Biochemist: The target is a DUF1433 domain-containing protein, where DUF marks a domain of unknown function, and the binder is a 77-residue minibinder. These are the two starting sequences.
Target: MKESEKQALFQEAEAKAVKYFKDKYEMNVVITSKELLPEMALDSIAMEGHVVDQEDQEFTISYDYNDKKIKNFGMSPAIKAAIIEKGHDPFAK
Starting binder: SIEDKIKVQMKRFFGAKEVKIELLEKDEEKGIEIFLVEDENGDLYIAKVITLGDKIYIIITDLANPQRAMVVVLPRN

The two are predicted to dock like this:
Amino acid sequence: MKESEKQALFQEAEAKAVKYFKDKYEMNVVITSKELLPEMALDSIAMEGHVVDQEDQEFTISYDYNDKKIKNFGMSPAIKAAIIEKGHDPFAK
Amino acid sequence: SIEDKIKVQMKRFFGAKEVKIELLEKDEEKGIEIFLVEDENGDLYIAKVITLGDKIYIIITDLANPQRAMVVVLPRN
Repeated sequence: MKESEKQALFQEAEAKAVKYFKDKYEMNVVITSKELLPEMALDSIAMEGHVVDQEDQEFTISYDYNDKKIKNFGMSPAIKAAIIEKGHDPFAK
Repeated sequence: SIEDKIKVQMKRFFGAKEVKIELLEKDEEKGIEIFLVEDENGDLYIAKVITLGDKIYIIITDLANPQRAMVVVLPRN
């Protein structure tokens, strides 16, 4: 994969992740790392991030670039609590 | 150790305070290890750990909700 193609994919993945949290949970988030996973793991970009100004409200999220879908969610206790406080269900699909 | 790394991620993304970790499978040629993880509430997880190049990939699946897996990437050292 060319470096330019990788960077375009990273930008796409980040945009999808940010939009996901905004649309589903009404949360503004910062993506702090992006990593292309090896083929034997998943065809995905793994990302870590947190809610803006709330570093303990952290998460992991992945973008499957073949399916073009956000998948695989890790959520700290703090971000789960914040989602519930907003009236949302962090465990809903 | 790999088990220490699993413990850190369990605390970080599942809120686990205590974990019991059992190695289920190891493929030294591919750098793959699979662990059974039990938290203090008796909830079960599978941790698949891939050591490749200068990185360690940890995929943790909650067995009560196996369609969701946490993925984290760490430096090997």
What does the site on the target look like?

Structural biologist: It is a mixed surface. Target strands present acidic Glu35, Glu48 and Glu58 beside Phe59, Thr60, Phe73, Gly74 and Met75. Loops add Leu37, Pro38, Met40, Ala41 and Asn72, while Pro77 and Lys80 lie on a helix. Structures and outcomes alike are computed, not measured: each change in binding is read from how a structure prediction model rates that variant's interface.

Biochemist: Take the loop before the binder's last strand first. What does P66T + Q67M do?

Structural biologist: The mutant is predicted to stabilize the complex, so it becomes the working design. Residue 66 has no steady target contact before or after. Gln67 only grazes target Asn72 and Lys93, whereas Met67 lies against Lys93 and forms a backbone-to-backbone hydrogen bond with Phe73. Methionine's long, nonpolar side chain probably suits the carbon chain of that lysine, though the two replacements aren't separated.

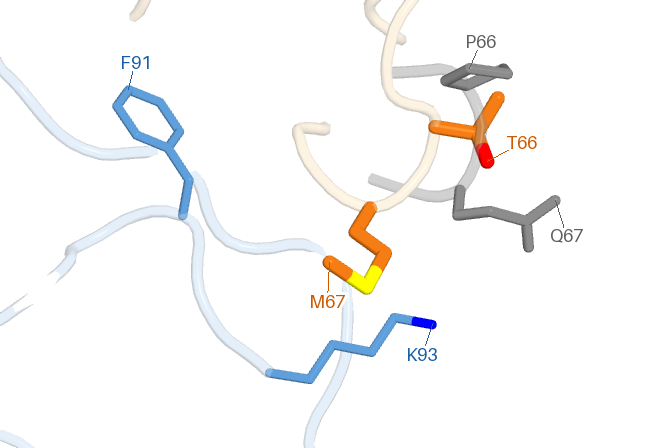
Close-up of P66T + Q67M, with the old side chains in gray, the new ones in orange, and target residues Phe91 and Lys93 in blue. Throughout, dashed lines are the polar contacts of just the one model drawn; the text counts only contacts that most of the models share.

Biochemist: Now F13G + V71Y, one replacement in helix 1 and one in strand 5.

Structural biologist: Predicted affinity falls sharply, and the working design stays as it was. Phe13 normally rests on target Glu58, Phe59, Thr60, Gly74 and Met75. Val71 sits against Leu37, Ala46 and Asn72, and its backbone hydrogen-bonds to Thr60. The mutant has no reliably predicted interface, so its new contacts can't be read. Glycine has no side chain to replace the phenylalanine ring, a likely part of the loss, but Tyr71 may contribute too.

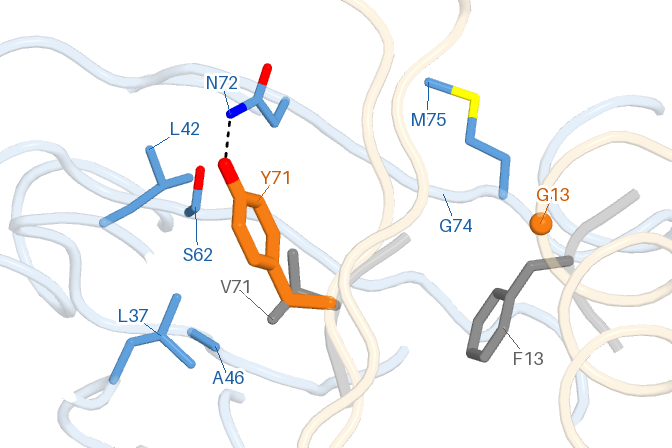
Close-up of F13G + V71Y near target residues Leu37, Ala46, Asn72, Gly74 and Met75.

Biochemist: What about three strand positions together, I32V + V72T + V73P?

Structural biologist: This mutant is predicted to destabilize the complex, so it is set aside. Ile32 packs against target Met40, while the shorter Val32 makes only slight contact. Thr72 keeps the light touches on Glu48 and Thr60, and Pro73 still lies against Glu35. Elsewhere, the hydrogen bond from Val71's backbone to Thr60 disappears. Proline lacks a backbone N–H and often disturbs strands, which may be part of the reason.

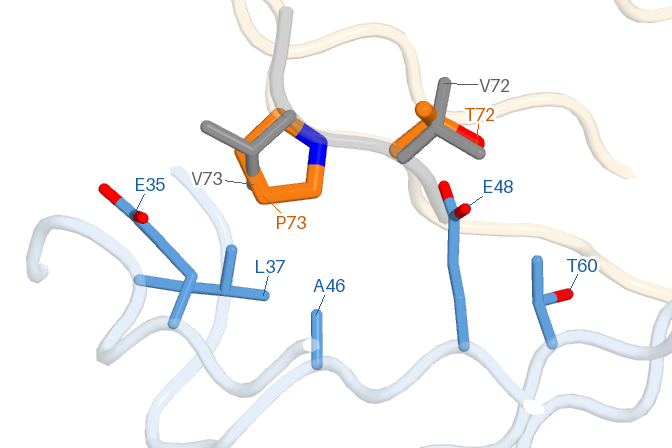
Close-up of V72T + V73P near target residues Glu35, Leu37, Ala46, Glu48 and Thr60.

Biochemist: And K11I + G15N + K30Y, in helix 1 and two loops?

Structural biologist: A large predicted loss of affinity, and none of the three is kept. Lys11's light contact with target Pro77 vanishes with Ile11, Asn15 gains packing against that same proline, and Tyr30 brushes Met40 just as Lys30 does. The bigger differences are remote: binder residues 67, 69 and 71 lose backbone hydrogen bonds to Phe73, Gly74 and Thr60 respectively. The contacts at the replaced positions don't explain why.

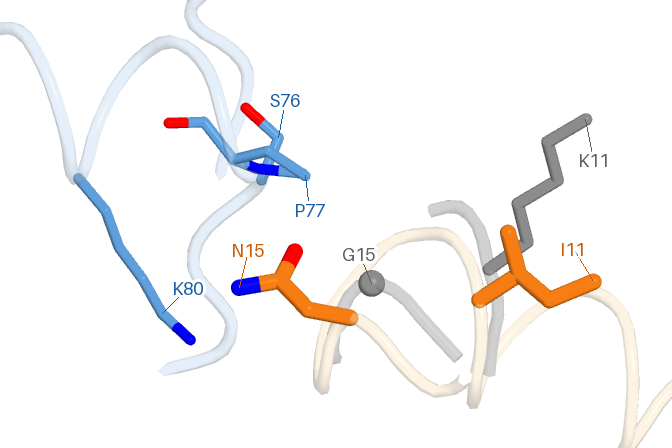
Close-up of K11I + G15N near target residues Ser76, Pro77 and Lys80.

Biochemist: Suppose Phe13 becomes a larger aromatic, in F13W + I59V + R68Y.

Structural biologist: The complex is predicted to be strongly destabilized, so Phe13 stays. Trp13 actually keeps every target contact of Phe13 and adds Ser76. Tyr68 hydrogen-bonds to the backbone of Pro90 and Phe91, where Arg68 sits near the like-charged Lys80. Val59 loses a faint contact with Ala41. Against those gains, Met67 and Ala69 lose backbone hydrogen bonds to Phe73 and Gly74. Tryptophan's extra bulk may push the binder out of register, but three replacements are mixed here.

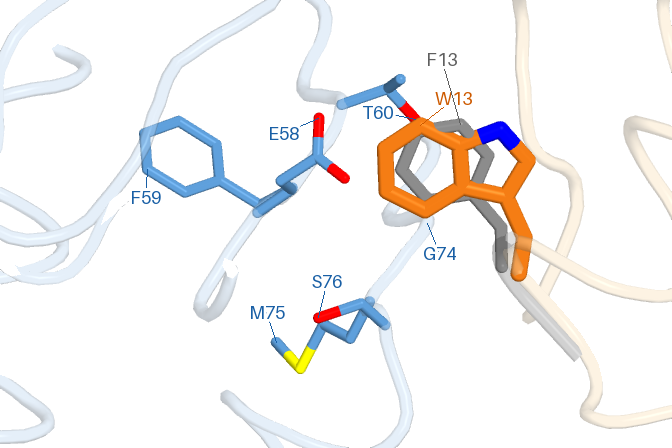
Close-up of F13W near target residues Glu58, Phe59, Thr60, Gly74, Met75 and Ser76.

Biochemist: Then a polar residue at the same place, with an acid in the loop: F13Q + M67E.

Structural biologist: Predicted affinity drops a long way, and the working design is unchanged. Again the model gives no dependable interface, so only the lost contacts are known: Phe13's packing on the Glu58-to-Thr60 strand, Gly74 and Met75, and Met67's contacts with Phe73 and Lys93. Glutamine is polar and has no ring, a poor match for what Phe13 does. Glu67 would carry a charge opposite to Lys93, so charge there doesn't obviously account for the loss.

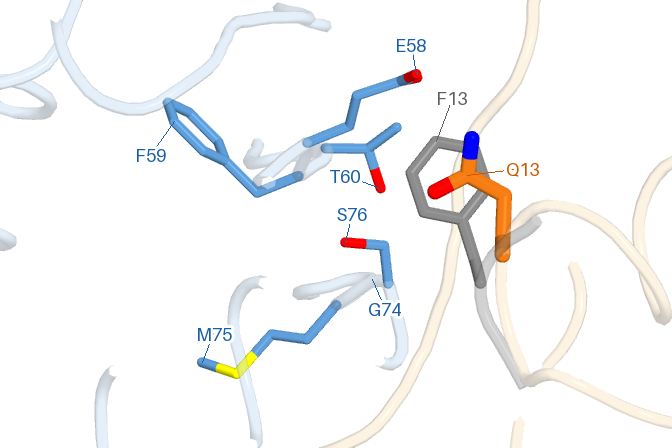
Close-up of F13Q near target residues Glu58, Phe59, Thr60, Gly74, Met75 and Ser76.

Biochemist: Back to the strands, with I32P + A69V + V72M.

Structural biologist: The mutant is predicted to bind less well and isn't carried forward. Pro32 has only a faint contact with target Met40. Val69 still packs against Asn72 but loses Ala69's backbone pairing with Phe73 and Gly74. Met72 gives up the light contacts with Glu48 and Thr60, and Met67 lets go of both Phe73 and Lys93. Valine is bulkier than alanine, which may disturb the close pairing at 69, though Pro32 could equally be involved.

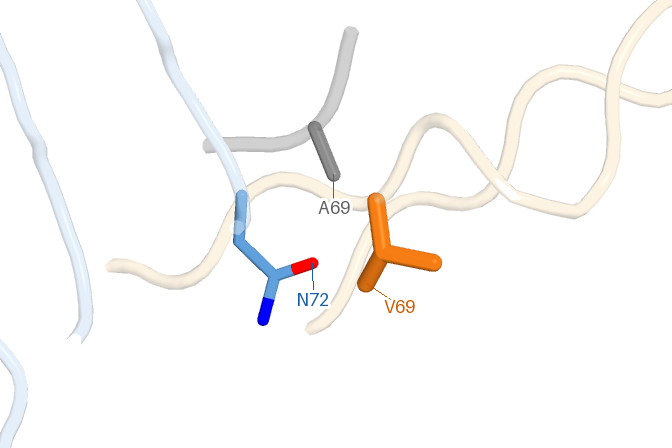
Close-up of A69V near target residue Asn72.

Biochemist: How does a hydroxyl moved from one ring to another fare, in F13Y + Y57F?

Structural biologist: Badly: predicted affinity falls by a large margin, and both original residues remain. Tyr13 still reaches target Phe59, Thr60 and Gly74 but loses Glu58 and Met75. Phe57 keeps Tyr57's packing on Leu37 and Pro38. Met67 also loses its contacts with Phe73 and Lys93. The added hydroxyl probably makes residue 13 less suited to a place where a plain ring packs, although Y57F isn't tested alone.

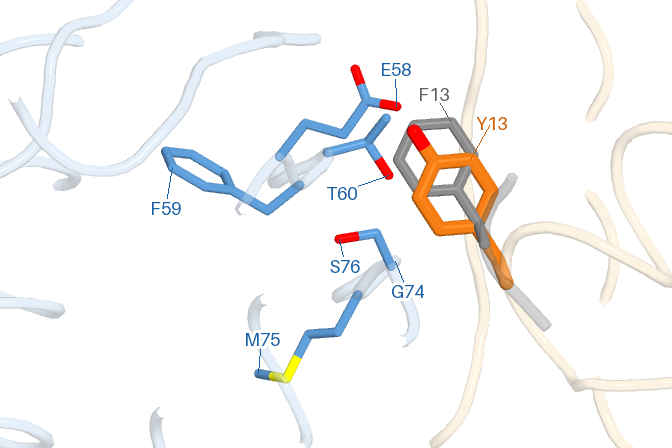
Close-up of F13Y near target residues Glu58, Phe59, Thr60, Gly74, Met75 and Ser76.

Biochemist: Next is L52D + M70A + V71I, across strands 3 and 5.

Structural biologist: This one is predicted to stabilize the complex by a large margin, and it becomes the new working design. Asp52 gives up target Pro38 but stays against Met40. Ala70 keeps the same faint contacts with Thr60 and Gly74. Ile71 retains Val71's packing on Leu37, Ala46 and Asn72, along with the backbone hydrogen bond to Thr60. Isoleucine's slightly larger nonpolar side chain may fill that spot better, but the contacts alone don't explain so big a gain, nor which replacement drives it.

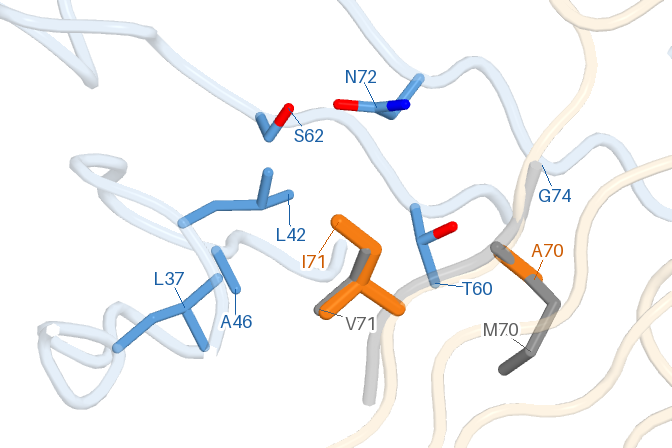
Close-up of M70A + V71I near target residues Leu37, Ala46, Thr60, Asn72 and Gly74.

Biochemist: On that background, what of two charged loop residues, E29K + R76Q?

Structural biologist: Predicted affinity is essentially unchanged, so the working design stands. Neither position has a steady target contact before or after. With nothing on the target close by, a change of charge there probably has little to act on.

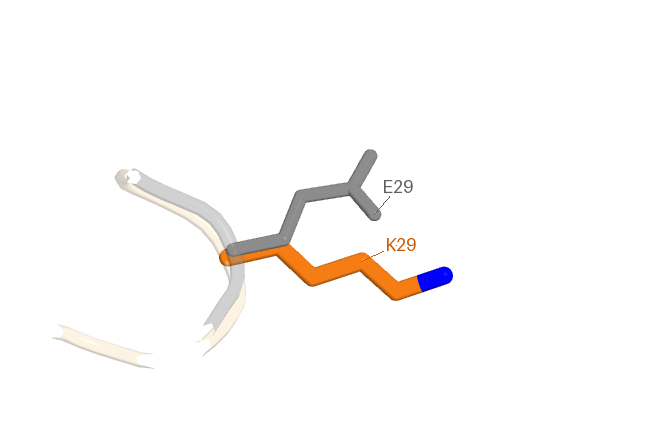
Close-up of E29K, with no target residue close enough to be drawn.

Biochemist: Position 13 once more, now with a flexible nonpolar chain: F13M + K30L + I32M.

Structural biologist: The complex is predicted to be less stable, and the mutant is dropped. Met13 keeps the working design's contacts with target Glu58, Phe59, Thr60 and Gly74. Leu30 still grazes Met40, and Met32 still packs there. What goes is the hydrogen bond between Ile71's backbone and Thr60. Methionine is nonpolar but lacks a flat aromatic ring, which may matter against Phe59.

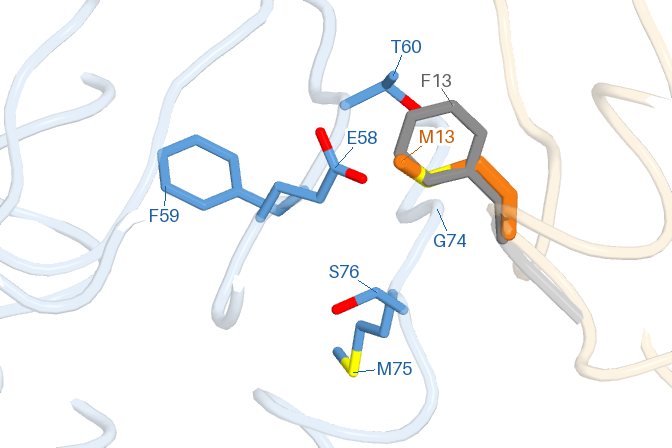
Close-up of F13M near target residues Glu58, Phe59, Thr60, Gly74, Met75 and Ser76.

Biochemist: And a conservative pair, K48R + V72L?

Structural biologist: It too is predicted to lower affinity, and neither replacement is kept. Arg48 shifts a faint contact from target Met40 to Ala41, while Leu72 touches Glu48 and Thr60 as lightly as Val72 does. Ile71's backbone loses its hydrogen bond to Thr60. Nothing at the two replaced positions clearly explains that.

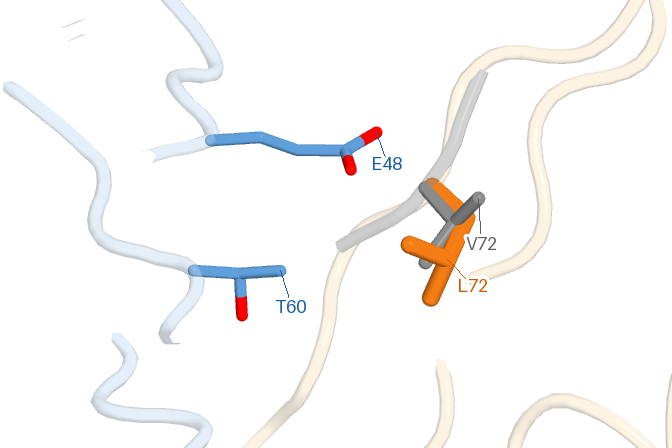
Close-up of V72L near target residues Glu48 and Thr60.

Biochemist: What if the loop methionine becomes proline and residue 71 is trimmed, in M67P + I71V?

Structural biologist: Predicted affinity falls, and Met67 and Ile71 stay. Pro67 keeps the backbone hydrogen bond with target Phe73 but loses the packing against Phe73 and Lys93. Val71 holds all of Ile71's listed contacts. The missing methionine side chain is a plausible cause, with the smaller valine a possible contributor.

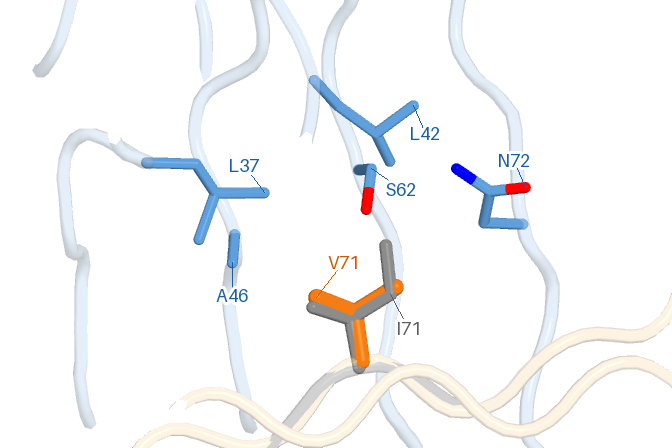
Close-up of I71V near target residues Leu37, Leu42, Ala46, Ser62 and Asn72.

Biochemist: Now polar groups in strand 5: A70D + V73T.

Structural biologist: The mutant is predicted to destabilize the complex strongly, so it goes no further. Asp70 does gain a hydrogen bond to target Thr60, and Thr73 still lies against Glu35. Meanwhile, Ile71's backbone loses its own bond to Thr60. Bringing a full negative charge against uncharged Thr60 and Gly74 may cost more than one new hydrogen bond repays, though V73T is a second suspect.

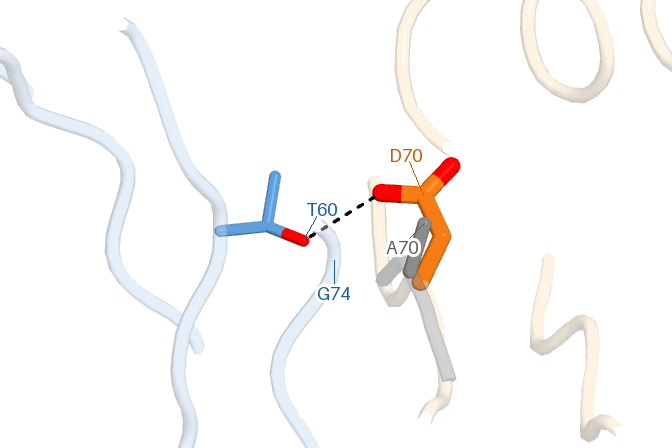
Close-up of A70D near target residues Thr60 and Gly74.

Biochemist: And I32F + I71A, one side chain enlarged and one cut down?

Structural biologist: Predicted affinity declines, and the working design is kept. Phe32 still packs against target Met40. Ala71 has only slight contact with Leu37, Ala46 and Thr60, and loses both Asn72 and the backbone hydrogen bond. Alanine is probably too small to cover this nonpolar patch, although Phe32 may also play a part.

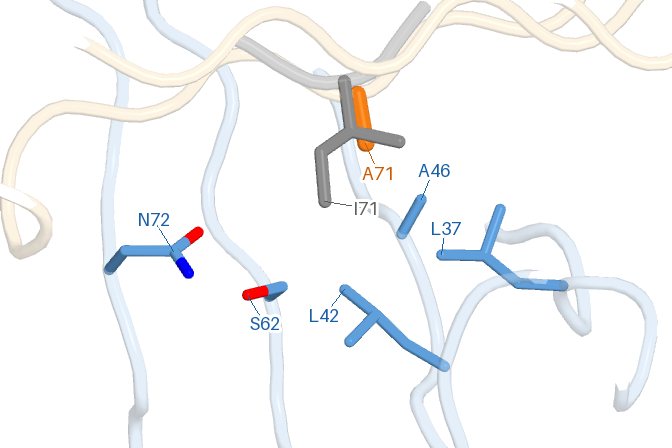
Close-up of I71A near target residues Leu37, Leu42, Ala46, Ser62 and Asn72.

Biochemist: Next, F14Y + R68N, in helix 1 and the loop before strand 5.

Structural biologist: Here predicted affinity rises, and the pair joins the working design. Tyr14 loses a faint contact with target Met75, while neighboring Phe13 packs there again. Asn68 touches Phe73 and Phe91 only lightly, where Arg68 packs on Phe91. Asparagine removes a positive charge from a region that includes Lys80, which may help, but the contacts don't settle which replacement matters.

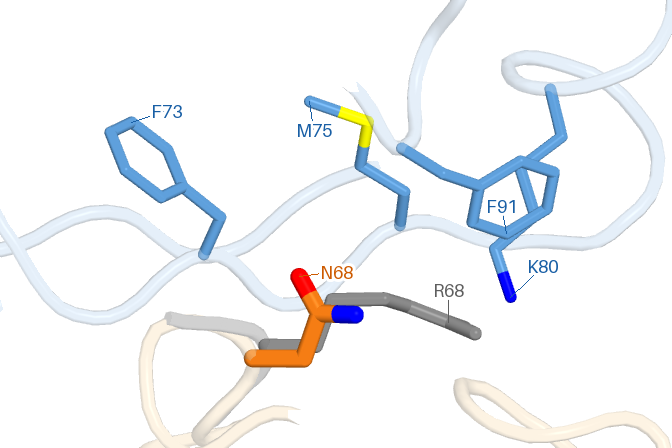
Close-up of R68N near target residues Phe73, Met75, Lys80 and Phe91.

Biochemist: With those kept, what about F13H + I71V?

Structural biologist: A steep predicted loss of affinity, and it is rejected. His13 packs only on target Thr60, losing Glu58, Phe59, Gly74 and Met75. Val71 keeps Leu37, Asn72 and the backbone bond to Thr60 but not Ala46. Histidine is aromatic but more polar than phenylalanine, so it likely suits this packing poorly.

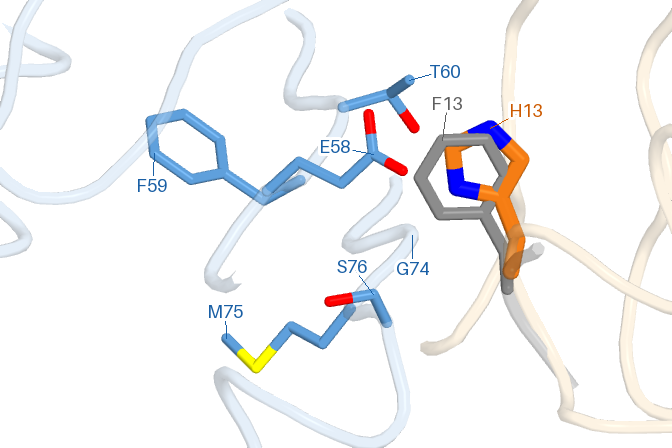
Close-up of F13H near target residues Glu58, Phe59, Thr60, Gly74, Met75 and Ser76.

Biochemist: And R12Y + Y57V + M67L?

Structural biologist: The complex is predicted to be much less stable, and the working design stands. Arg12 forms salt bridges with target Glu48 and Glu58. Tyr12 offers one hydrogen bond to Glu58 plus packing on Ser76 and Pro77. Val57 still meets Leu37 and Pro38, but Leu67 loses Lys93, and Phe13 loses Glu58 and Phe59. An uncharged tyrosine can't replace a positive charge facing two acids, a likely reason among three replacements.

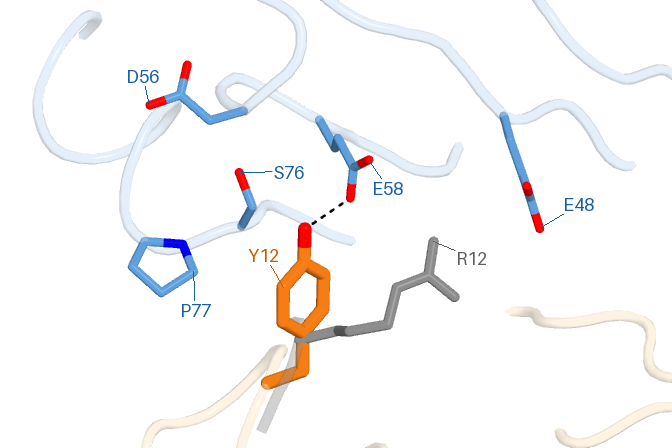
Close-up of R12Y near target residues Glu48, Asp56, Glu58, Ser76 and Pro77.

Biochemist: Which design comes out on top?

Structural biologist: The one carrying P66T, Q67M, L52D, M70A, V71I, F14Y and R68N. Its complex is predicted to be far more stable than the starting one, with a confidently modelled interface.
Final binder: SIEDKIKVQMKRFYGAKEVKIELLEKDEEKGIEIFLVEDENGDLYIAKVITDGDKIYIIITDLANTMNAAIVVLPRN

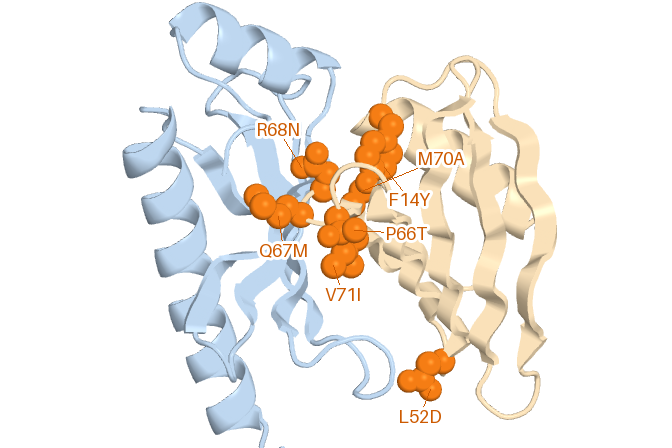
The whole final complex, with the target in pale blue, the binder in pale orange, and the side chains that differ from the start as orange spheres.

Biochemist: So what does this target want from a binder?

Structural biologist: The predictions favor phenylalanine at 13, against target Phe59, Thr60, Gly74 and Met75. Gly, Trp, Gln, Tyr, His and Met all do worse there, though always alongside other replacements. Next to it, a positive charge at 12 suits Glu48 and Glu58, and Lys55 pairs with Glu35 in the same way, though it is never varied.

Strand 5 needs a mid-sized nonpolar side chain at 71, facing Leu37 and Ala46. Ile is favored, while Val, Ala and Tyr appear in weaker mutants. Its backbone bond to Thr60 is worth protecting, as is the pairing of residues 67 and 69 with Phe73. Small residues look best at 69 and 70, and methionine at 67 suits Lys93 better than Glu, Pro or Leu, as far as mixed mutants can tell.

Around Met40, Ile32 and Ile50 supply nonpolar contact, and every replacement of Ile32 sits in a losing mutant. Asp52 is accepted nearby, so that edge tolerates some polarity. Tyr57 covers Leu37 and Pro38, but its replacements always coincide with changes at 13 or 12, so its own role stays open.

What to avoid, on these predictions, is a polar or oversized residue at 13, the loss of positive charge opposite the glutamates, an acid at 70, and proline in the binding strands. A new contact is no guarantee either: several mutants gain one and are still predicted to bind less well.